The target is a DUF5615 domain-containing protein from unclassified Acidobacteriota, possibly a single domain of it.

Target sequence: MKIKLDENLPFSLAIPLTGLGHDVHTTHEENLIGHADREIWESAQNESRFLITQDLDFSDLRQFSPGSHHGILLVRLHSPSRGNFAGRVVELFQTENVADWAGSFIVAAEREIRLLKTPLRPS

Starting antibody Fv, numbered sequentially along each chain: VH: EVQLVESGGGVVQPGGSLRLSCVASGFTVSDNIMNWVRQAPGKGLEWVAFVFQKGRYKYYAESVRGRFTISRDDSKNTVFLQMDSLRPEDTAIYYCAKLEIIYRPPGFALILLHWGQGTLVTVSS VL: QSALTQPASVSGSPGQSITISCTGTSSDIGDYNGVSWYRQHPGEAPKAIIFDVNKRPSGISNRFSGSKFGNTASLTISGLQAEDEADYYCAAFDWDDFILFGGGTKVTVL

Co-folded model of the target and the binder:
């Protein structure tokens, strides 16, 4: 899977994801550190990449209609840390069929996953 | 068999430059995460730098950031460490090491399983 | 970068068991991250003896074992032998600083 990591995630998360066979881009690699969320989003869409983020602004589906993007994973934890986010992402990529997540909005918590699939027709 | 052979160490004055090489065999450098680890005389191990698979990402310890550059030549299966603005505290044996990733649910582990024999860098006035 | 904390030295008699501690933080040892241990005899490169807290690479004696509790990892050497006299380093992955080593522990066999 082609993946884009949001600037708030540890750069080191690219290590395990690349080891699992994914093509991972980070904000550090692309000189996007300190850029607005819109620029990171546009970079991911221009590169046809699945975006992994903890940014709540991506949770408003009105801005990110199903079928208008290459997929989003939003990780929301009760007691967030950089290690907890990274660990949860790696666990998800090891236990879930992430190829099915393309074009979908995924919300994950410590023990839960919600998959908002791309509709076949506009709602 | 995996082997790593470092070379390019020597004696240099403070402010000088030196380029280390690490020739790999038994695996493809561009498909792996390659590291430099150093050990000052009588001291412990200190991680210095790594380069991602295909060279897309490089990271450095704070003590060397801005002075050292890790790179590779995939046609020669070789990793380099360009060391500029050298200081006496950079005096160490420099090891090349291959990072192994061990996957196990729910996470992963990292190990430096394969090490070279090291090359000595001495920075003295 | 922070270093992991190890005792400077540990000693034991042949046949005894010794334990070396390695203390870090929640961002390294106290997370999903595995801990590895390296033995270094004088004049030699480090050699991995434990990875992912408690696993042994091929060819490593079962006298070496590891554990983790909270932010502290432990290496235990049972049936202590003369060849166990060496320096021992823990290492952990840290999401922010990548690879952290401990300061090293010199093991002396009495």
């Amino acid at each position: 899977m082609k993946i884009k990591l949001d600037e708030n995630l540890p750069f080191s998360l690219a290590i395990p994801l690349t080891g699992l066979g994914h093509d991972v881009h980070t904000t550090h690699e692309e000189n996007l550190i300190g850029h607005a969320d819109r620029e990171i989003w546009e970079s991911a869409q221009n590169e046809s990449r699945f975006l992994i983020t903890q940014d709540l602004d991506f949770s408003d589906l009105r801005q990110f209609s199903p079928g208008s993007h290459h997929g989003i994973l939003l990780v929301r934890l009760h007691s967030p840390s950089r290690g907890n986010f990274a660990g949860r992402v790696v666990e998800l990529f090891q236990t879930e069929n992430v190829a099915d997540w393309a074009g979908s909005f995924i919300v994950a918590a410590e023990r839960e996953i919600r998959l908002l699939k791309t509709p076949l027709r506009p709602s | 068999e995996v082997q790593l052979v470092e070379s390019g160490g020597g004696v240099v004055q403070p402010g000088g430059s030196l380029r280390l090489s690490c020739v790999a065999s038994g695996f493809t450098v561009s498909d792996n995460i390659m590291n430099w680890v150093r050990q000052a005389p009588g001291k412990g191990l200190e991680w210095v730098a790594f380069v991602f698979q295909k060279g897309r990402y490089k990271y450095y310890a704070e003590s060397v950031r801005g002075r050292f550059t890790i790179s590779r030549d995939d046609s020669k299966n070789t990793v380099f460490l360009q060391m500029d603005s050298l200081r006496p505290e950079d005096t160490a044996i420099y090891y090349c090491a291959k990072l192994e990733i061990i996957y196990r649910p729910p996470g992963f582990a990292l190990i430096l399983l394969h090490w070279g024999q090291g090359t000595l860098v001495t920075v003295s006035s | 970068q922070s270093a992991l904390t190890q005792p400077a030295s540990v000693s034991g008699s042949p046949g005894q068991s010794i334990t070396i501690s390695c203390t870090g933080t929640s961002s390294d040892i106290g997370d999903y991250n595995g801990v590895s241990w390296y033995r270094q005899h004088p004049g030699e490169a480090p050699k991995a003896i434990i990875f992912d807290v408690n696993k042994r690479p091929s060819g490593i004696s079962n006298r070496f074992s590891g554990s983790k509790f909270g932010n502290t990892a432990s290496l235990t050497i049972s049936g202590l032998q003369a060849e166990d006299e060496a320096d021992y380093y823990c290492a952990a992955f840290d999401w922010d600083d990548f690879i952290l080593f401990g300061g090293g522990t010199k093991v002396t066999v009495l």

All structures and binding outcomes here are computational estimates, and none has been measured.

The first mutant changes heavy-chain Arg56 to Thr in CDR-H2. The arginine forms a salt bridge with target Asp23 and a hydrogen bond to His25, but also lies near the target's positively charged Arg49. Predicted binding is essentially unchanged, and the starting design remains the incumbent. Threonine makes no steady contact, so the arginine's attractions may be worth little, or may be offset by repulsion.

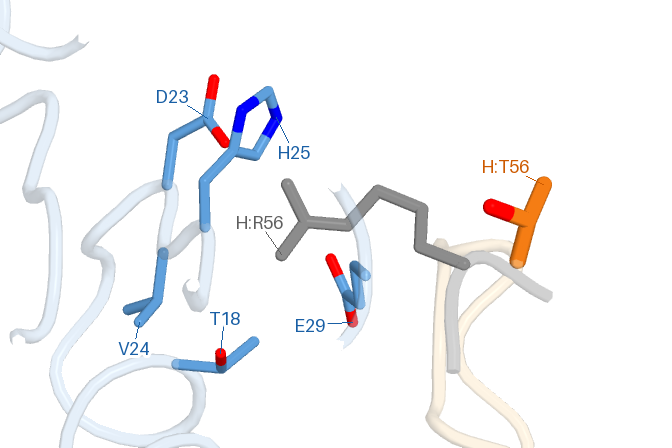
Heavy-chain Arg56 to Thr, with the old side chain gray, the new one orange and target residues, including Asp23 and His25, blue. The close-ups each come from a single predicted structure, whose polar contacts are dashed; the discussion ignores those that don't recur across predictions.

Heavy-chain Tyr57 to Glu replaces the neighboring ring, which rests against target Phe11 and Glu29. The substitution is computed to be favorable, and this mutant becomes the incumbent. Glutamate only grazes target Val24 and His25, and heavy-chain Arg56 loses its salt bridge. These contacts do not explain the gain, though they suggest that the ring is dispensable.

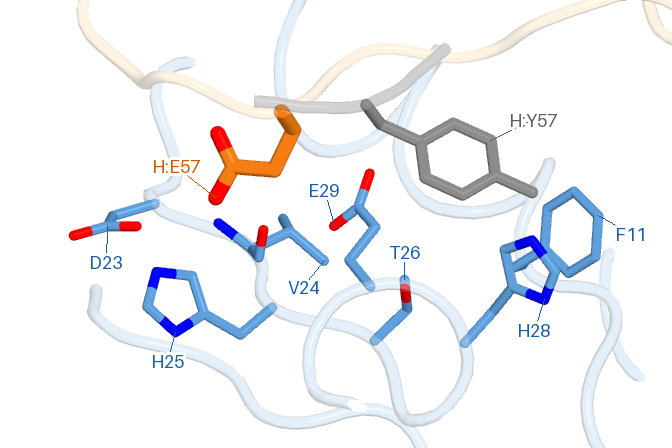
Heavy-chain Tyr57 to Glu, with target Phe11, Val24, His25 and Glu29.

In CDR-H3, heavy-chain Tyr103 to Lys alters a residue that lies against target Pro16, Gly19, Leu20 and Gln94 and hydrogen-bonds to the backbone of Pro16 and Leu20. The mutant is inferior by the score. Lysine bonds to the backbone of target Gly19 but packs only against Leu20. A flexible, charged chain is probably a poor cover for this largely nonpolar patch.

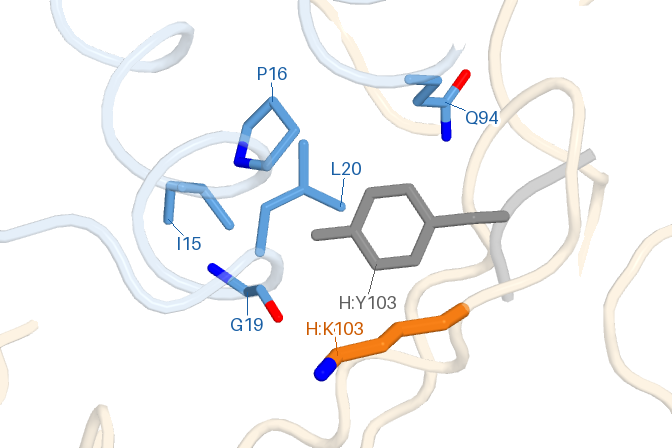
Heavy-chain Tyr103 to Lys, with target Pro16, Gly19, Leu20 and Gln94.

Heavy-chain Tyr59 to Asp removes a CDR-H2 ring that leans on target Phe11. This is predicted to weaken binding. Aspartate hardly reaches Phe11, and although heavy-chain Phe50 picks up contact there, heavy-chain Phe52 lets go of target Thr18. The likely cost is exchanging aromatic packing for a short, charged group beside a hydrophobic side chain.

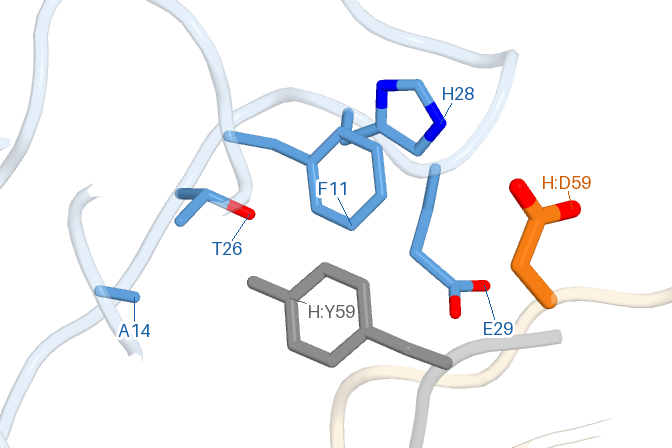
Heavy-chain Tyr59 to Asp, with target Phe11, Thr26 and His28.

Light-chain Phe98 to Trp enlarges a CDR-L3 residue seated against target Phe11, Ser12 and Ile15. The calculation disfavors it. Tryptophan keeps Ser12 and Ile15 but loses Phe11, while light-chain Phe93 comes away from target Ile15. The larger ring may fit awkwardly among the side chains gathered around this helix.

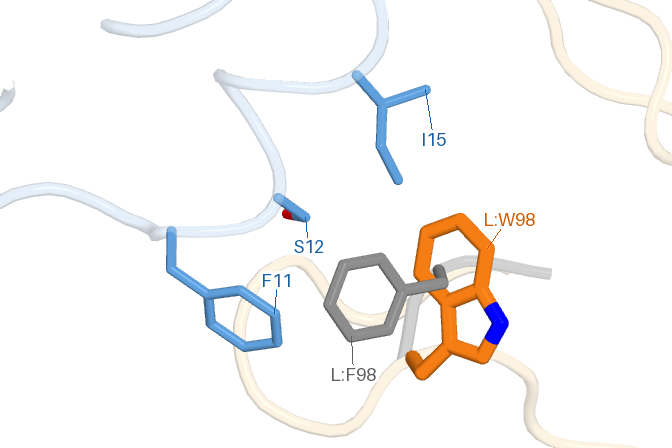
Light-chain Phe98 to Trp, with target Phe11, Ser12 and Ile15.

Heavy-chain Tyr103 to Trp puts a larger aromatic in place of the tyrosine that spans target Pro16, Gly19, Leu20 and Gln94. By the model, this mutant is less likely to bind. Tryptophan still covers the first three, but the Gln94 contact and both backbone hydrogen bonds are gone. Aromatic character alone seems insufficient, and the shape of the ring probably matters.

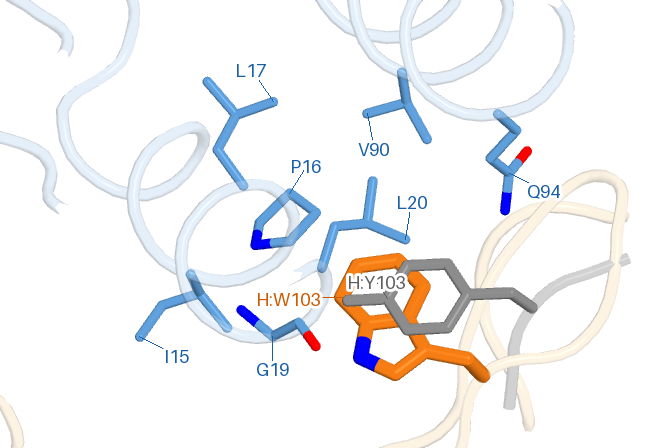
Heavy-chain Tyr103 to Trp, with target Pro16, Gly19, Leu20 and Gln94.

Light-chain Tyr32 to Met changes a CDR-L1 residue that rests on target Gly87. The calculation finds little difference, so the incumbent stays. Methionine lies against the same glycine. With no target side chain to accommodate at that spot, either a ring or a flexible nonpolar chain can apparently serve.

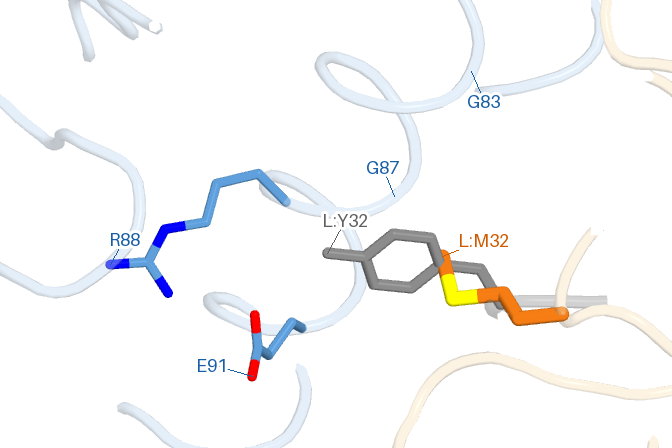
Light-chain Tyr32 to Met, with target Gly83, Gly87 and Glu91.

Heavy-chain Tyr103 to Val substitutes a small, branched side chain for the ring over target Pro16, Gly19, Leu20 and Gln94. The result is computed to be unfavorable. Valine touches all four without the backbone hydrogen bonds, and heavy-chain Ile101 now reaches target Gly19. Touching the same residues probably does not bury as much surface as a flat ring does.

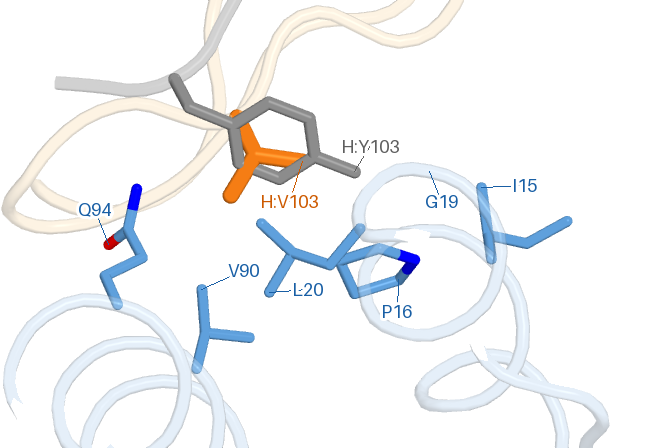
Heavy-chain Tyr103 to Val, with target Pro16, Gly19, Leu20 and Gln94.

Heavy-chain Glu57 to Asn shortens and neutralizes the glutamate that brushes target Val24 and His25. This mutant is inferior to the incumbent by the score. Asparagine hydrogen-bonds to the backbone of target Val24 and packs against Glu29, so its own contacts look better and do not account for the result. Glutamate's charge or reach may matter, since the calculation prefers it to both tyrosine and asparagine.

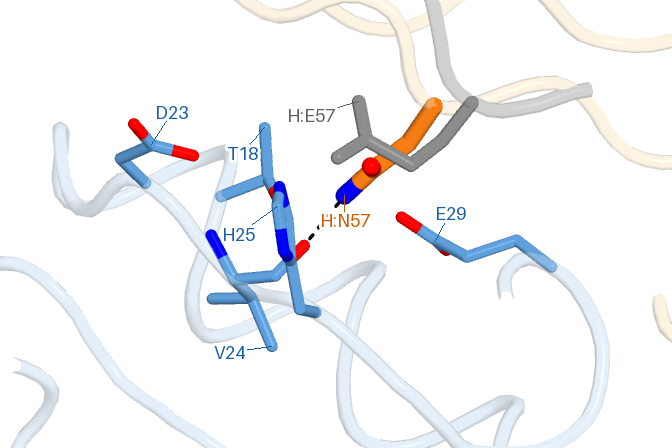
Heavy-chain Glu57 to Asn, with target Val24, His25 and Glu29.

Heavy-chain Ile101 to Val trims one carbon from a CDR-H3 side chain that presses on target Ile15. The substitution is predicted to weaken binding. Valine scarcely reaches Ile15, which suggests that this hydrophobic contact depends on the full length of isoleucine.

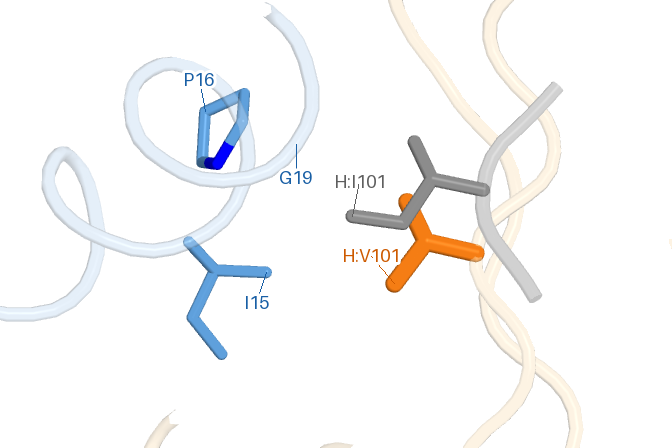
Heavy-chain Ile101 to Val, with target Ile15, Pro16 and Gly19.

Heavy-chain Phe52 to Leu exchanges the CDR-H2 ring lying on target Ala14, Ile15 and Thr18 for an aliphatic side chain. The calculation favors this mutant, which becomes the incumbent and carries Glu57 forward with it. Leucine packs only against Thr18. Nearby, heavy-chain Gln53 gains a hydrogen bond to target Thr18, heavy-chain Phe50 meets target Phe11, and heavy-chain Arg56 recovers its salt bridge. Both light-chain Tyr32 and Phe93 lose a contact. The smaller residue may let CDR-H2 settle better against the helix, though no single new contact can be credited.

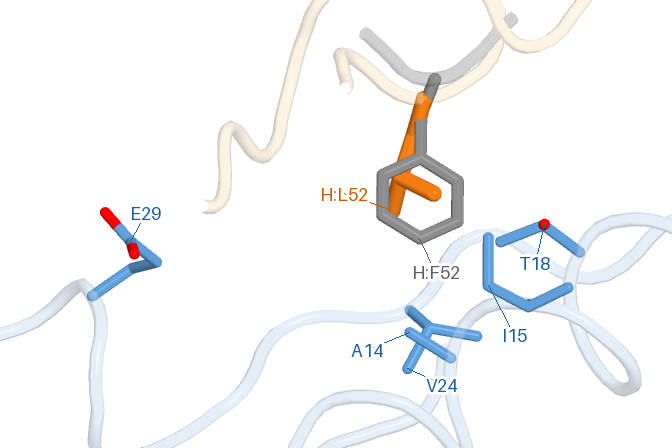
Heavy-chain Phe52 to Leu, with target Ala14, Ile15 and Thr18.

Heavy-chain Gly55 to Ser adds a side chain at a CDR-H2 position with no steady target contact. The mutant is about level with the incumbent by the score and is not kept. Serine makes no steady contact either. Heavy-chain Leu52 gains target Ala14 and heavy-chain Glu57 bonds to the backbone of target Thr26, while the heavy-chain Gln53 hydrogen bond and Arg56 salt bridge disappear. The loop seems to have several comparable arrangements.

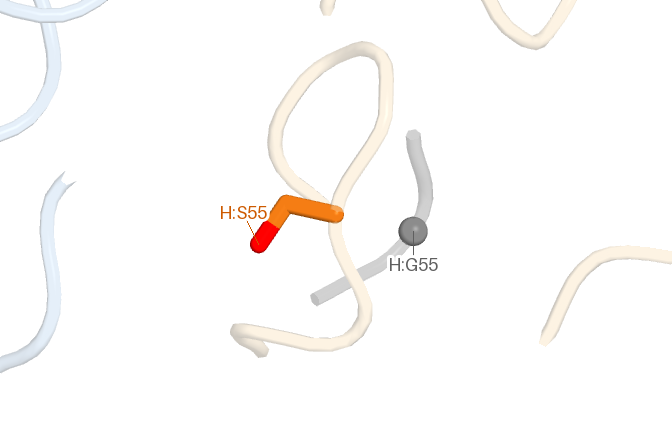
Heavy-chain Gly55 to Ser, with no target residue near enough to be drawn.

Light-chain Asp94 to Thr changes a CDR-L3 residue that only skims target Ser12. The model rates the mutant less likely to bind. Threonine skims Ser12 too, and the distant heavy-chain Arg56 salt bridge is lost. Direct contacts offer little explanation. Aspartate may instead help shape the loop that presents light-chain Trp95 to the target.

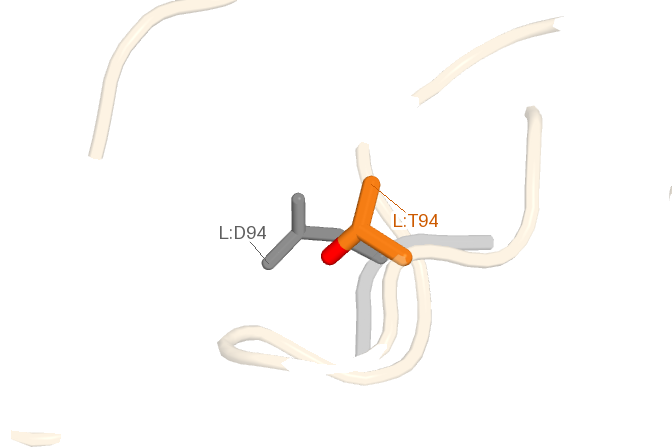
Light-chain Asp94 to Thr, with no target residue near enough to be drawn.

Heavy-chain Arg56 to Asn removes the charge that pairs with target Asp23 and sits near target Arg49. The substitution is computed to be roughly neutral, leaving the incumbent in place. Like threonine, asparagine has no steady partner. Agreement across two backgrounds suggests that this salt bridge contributes little overall.

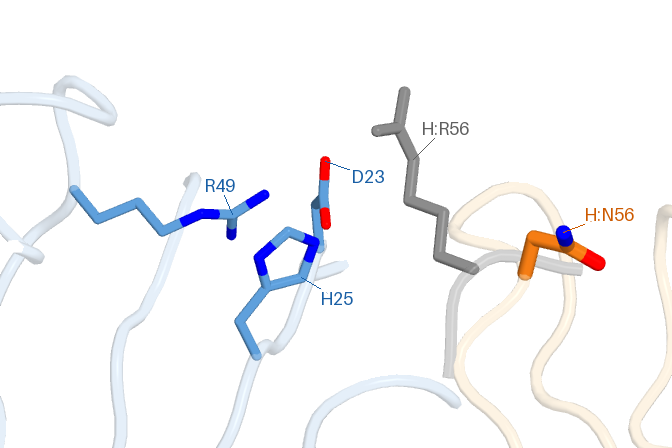
Heavy-chain Arg56 to Asn, with target Asp23, His25 and Arg49.

Heavy-chain Tyr103 to Phe deletes just the hydroxyl from the residue that packs across the target's Pro16 patch and bonds to the backbone of Pro16 and Leu20. Predicted binding hardly moves, and tyrosine is retained. Phenylalanine covers target Pro16, Gly19 and Leu20 but gives up the hydrogen bonds and Gln94. Those losses are therefore unlikely to be the main problem with the other replacements. The shared requirement appears to be a flat, six-membered ring.

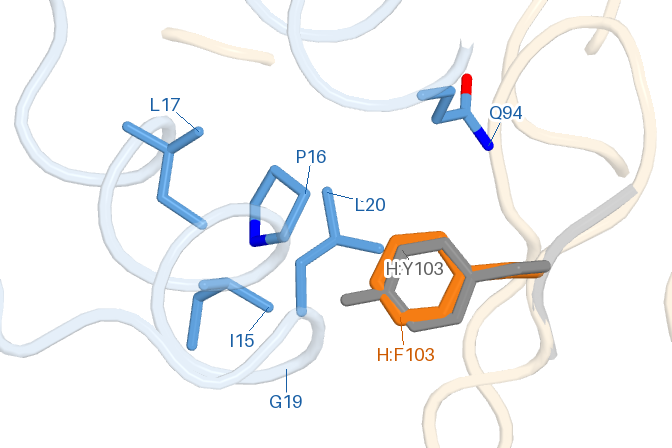
Heavy-chain Tyr103 to Phe, with target Pro16, Gly19, Leu20 and Gln94.

Light-chain Phe98 to Trp is now made in the Leu52 background, where the phenylalanine contacts target Phe11 and Ile15. It is disfavored by the calculation here as well. Tryptophan keeps both contacts and adds Ser12, but light-chain Trp95 stops packing on target Ser12 and heavy-chain Leu99 leaves target Ile15. In both backgrounds a neighbor loses its hold on the helix, which is consistent with crowding.

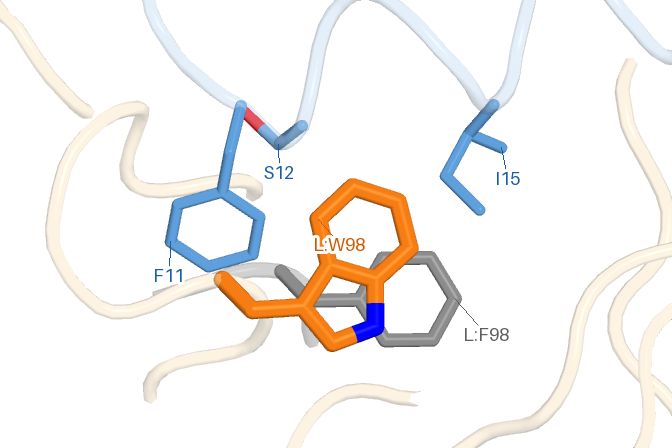
Light-chain Phe98 to Trp in the Leu52 background, with target Phe11, Ser12 and Ile15.

Light-chain Asp94 to Gly removes the side chain from a residue in marginal contact with target Ser12. This is predicted to weaken binding. Glycine remains just as marginal, while packing on Ser12 passes from light-chain Trp95 to light-chain Phe98. Together with the threonine result, this hints that aspartate supports CDR-L3 indirectly, although the contacts do not establish how.

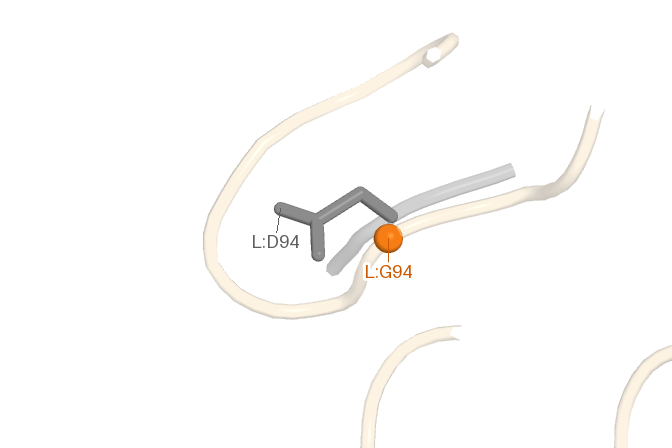
Light-chain Asp94 to Gly, with no target residue near enough to be drawn.

The best design overall carries two heavy-chain substitutions, Tyr57 to Glu and Phe52 to Leu. It is far superior to the starting design by the score, and its interface is predicted with moderate confidence.

Final sequence: VH: EVQLVESGGGVVQPGGSLRLSCVASGFTVSDNIMNWVRQAPGKGLEWVAFVLQKGREKYYAESVRGRFTISRDDSKNTVFLQMDSLRPEDTAIYYCAKLEIIYRPPGFALILLHWGQGTLVTVSS VL: QSALTQPASVSGSPGQSITISCTGTSSDIGDYNGVSWYRQHPGEAPKAIIFDVNKRPSGISNRFSGSKFGNTASLTISGLQAEDEADYYCAAFDWDDFILFGGGTKVTVL

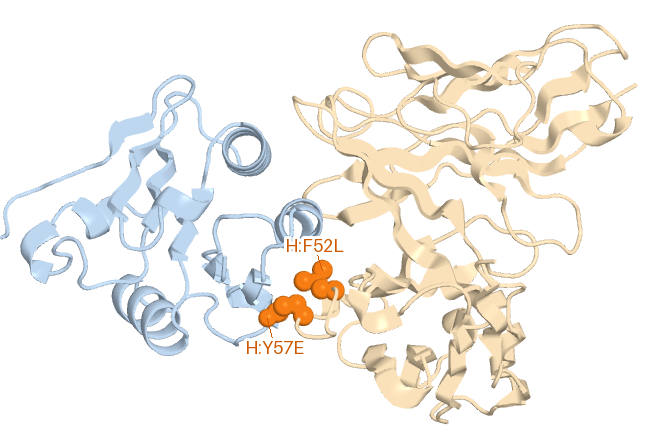
The final complex, with the target pale blue, the binder pale orange and the side chains that differ from the start as orange spheres.

The predictions favor a binder that wraps the target's Phe11 to Leu20 stretch in closely fitted nonpolar side chains. Target Ile15 is central, surrounded by heavy-chain Ile33, Phe50, Leu99 and Ile101 and light-chain Phe98. Position 101 does better with isoleucine than valine, and light-chain 98 with phenylalanine than tryptophan. Target Phe11 favors the ring of heavy-chain Tyr59 over aspartate, and the Pro16, Gly19 and Leu20 patch favors tyrosine or phenylalanine at heavy-chain 103. Light-chain Trp95 and heavy-chain Phe108 bridge from target Pro16 to the helix bearing Ala86 and Val90, and light-chain Asp96 pairs with target Arg82, though none of these three binder residues was varied.

In CDR-H2, the model prefers leucine at heavy-chain 52, beside target Thr18, and glutamate at 57, despite the nearby target Glu29. Heavy-chain 55 and 56 and light-chain 32 tolerate the substitutions tried. The predictions argue against lysine, valine or tryptophan at heavy-chain 103, against asparagine at heavy-chain 57, and against replacing light-chain Asp94 with threonine or glycine, however slight its contact. On this surface, they favor well-sized packing more consistently than added hydrogen bonds or salt bridges.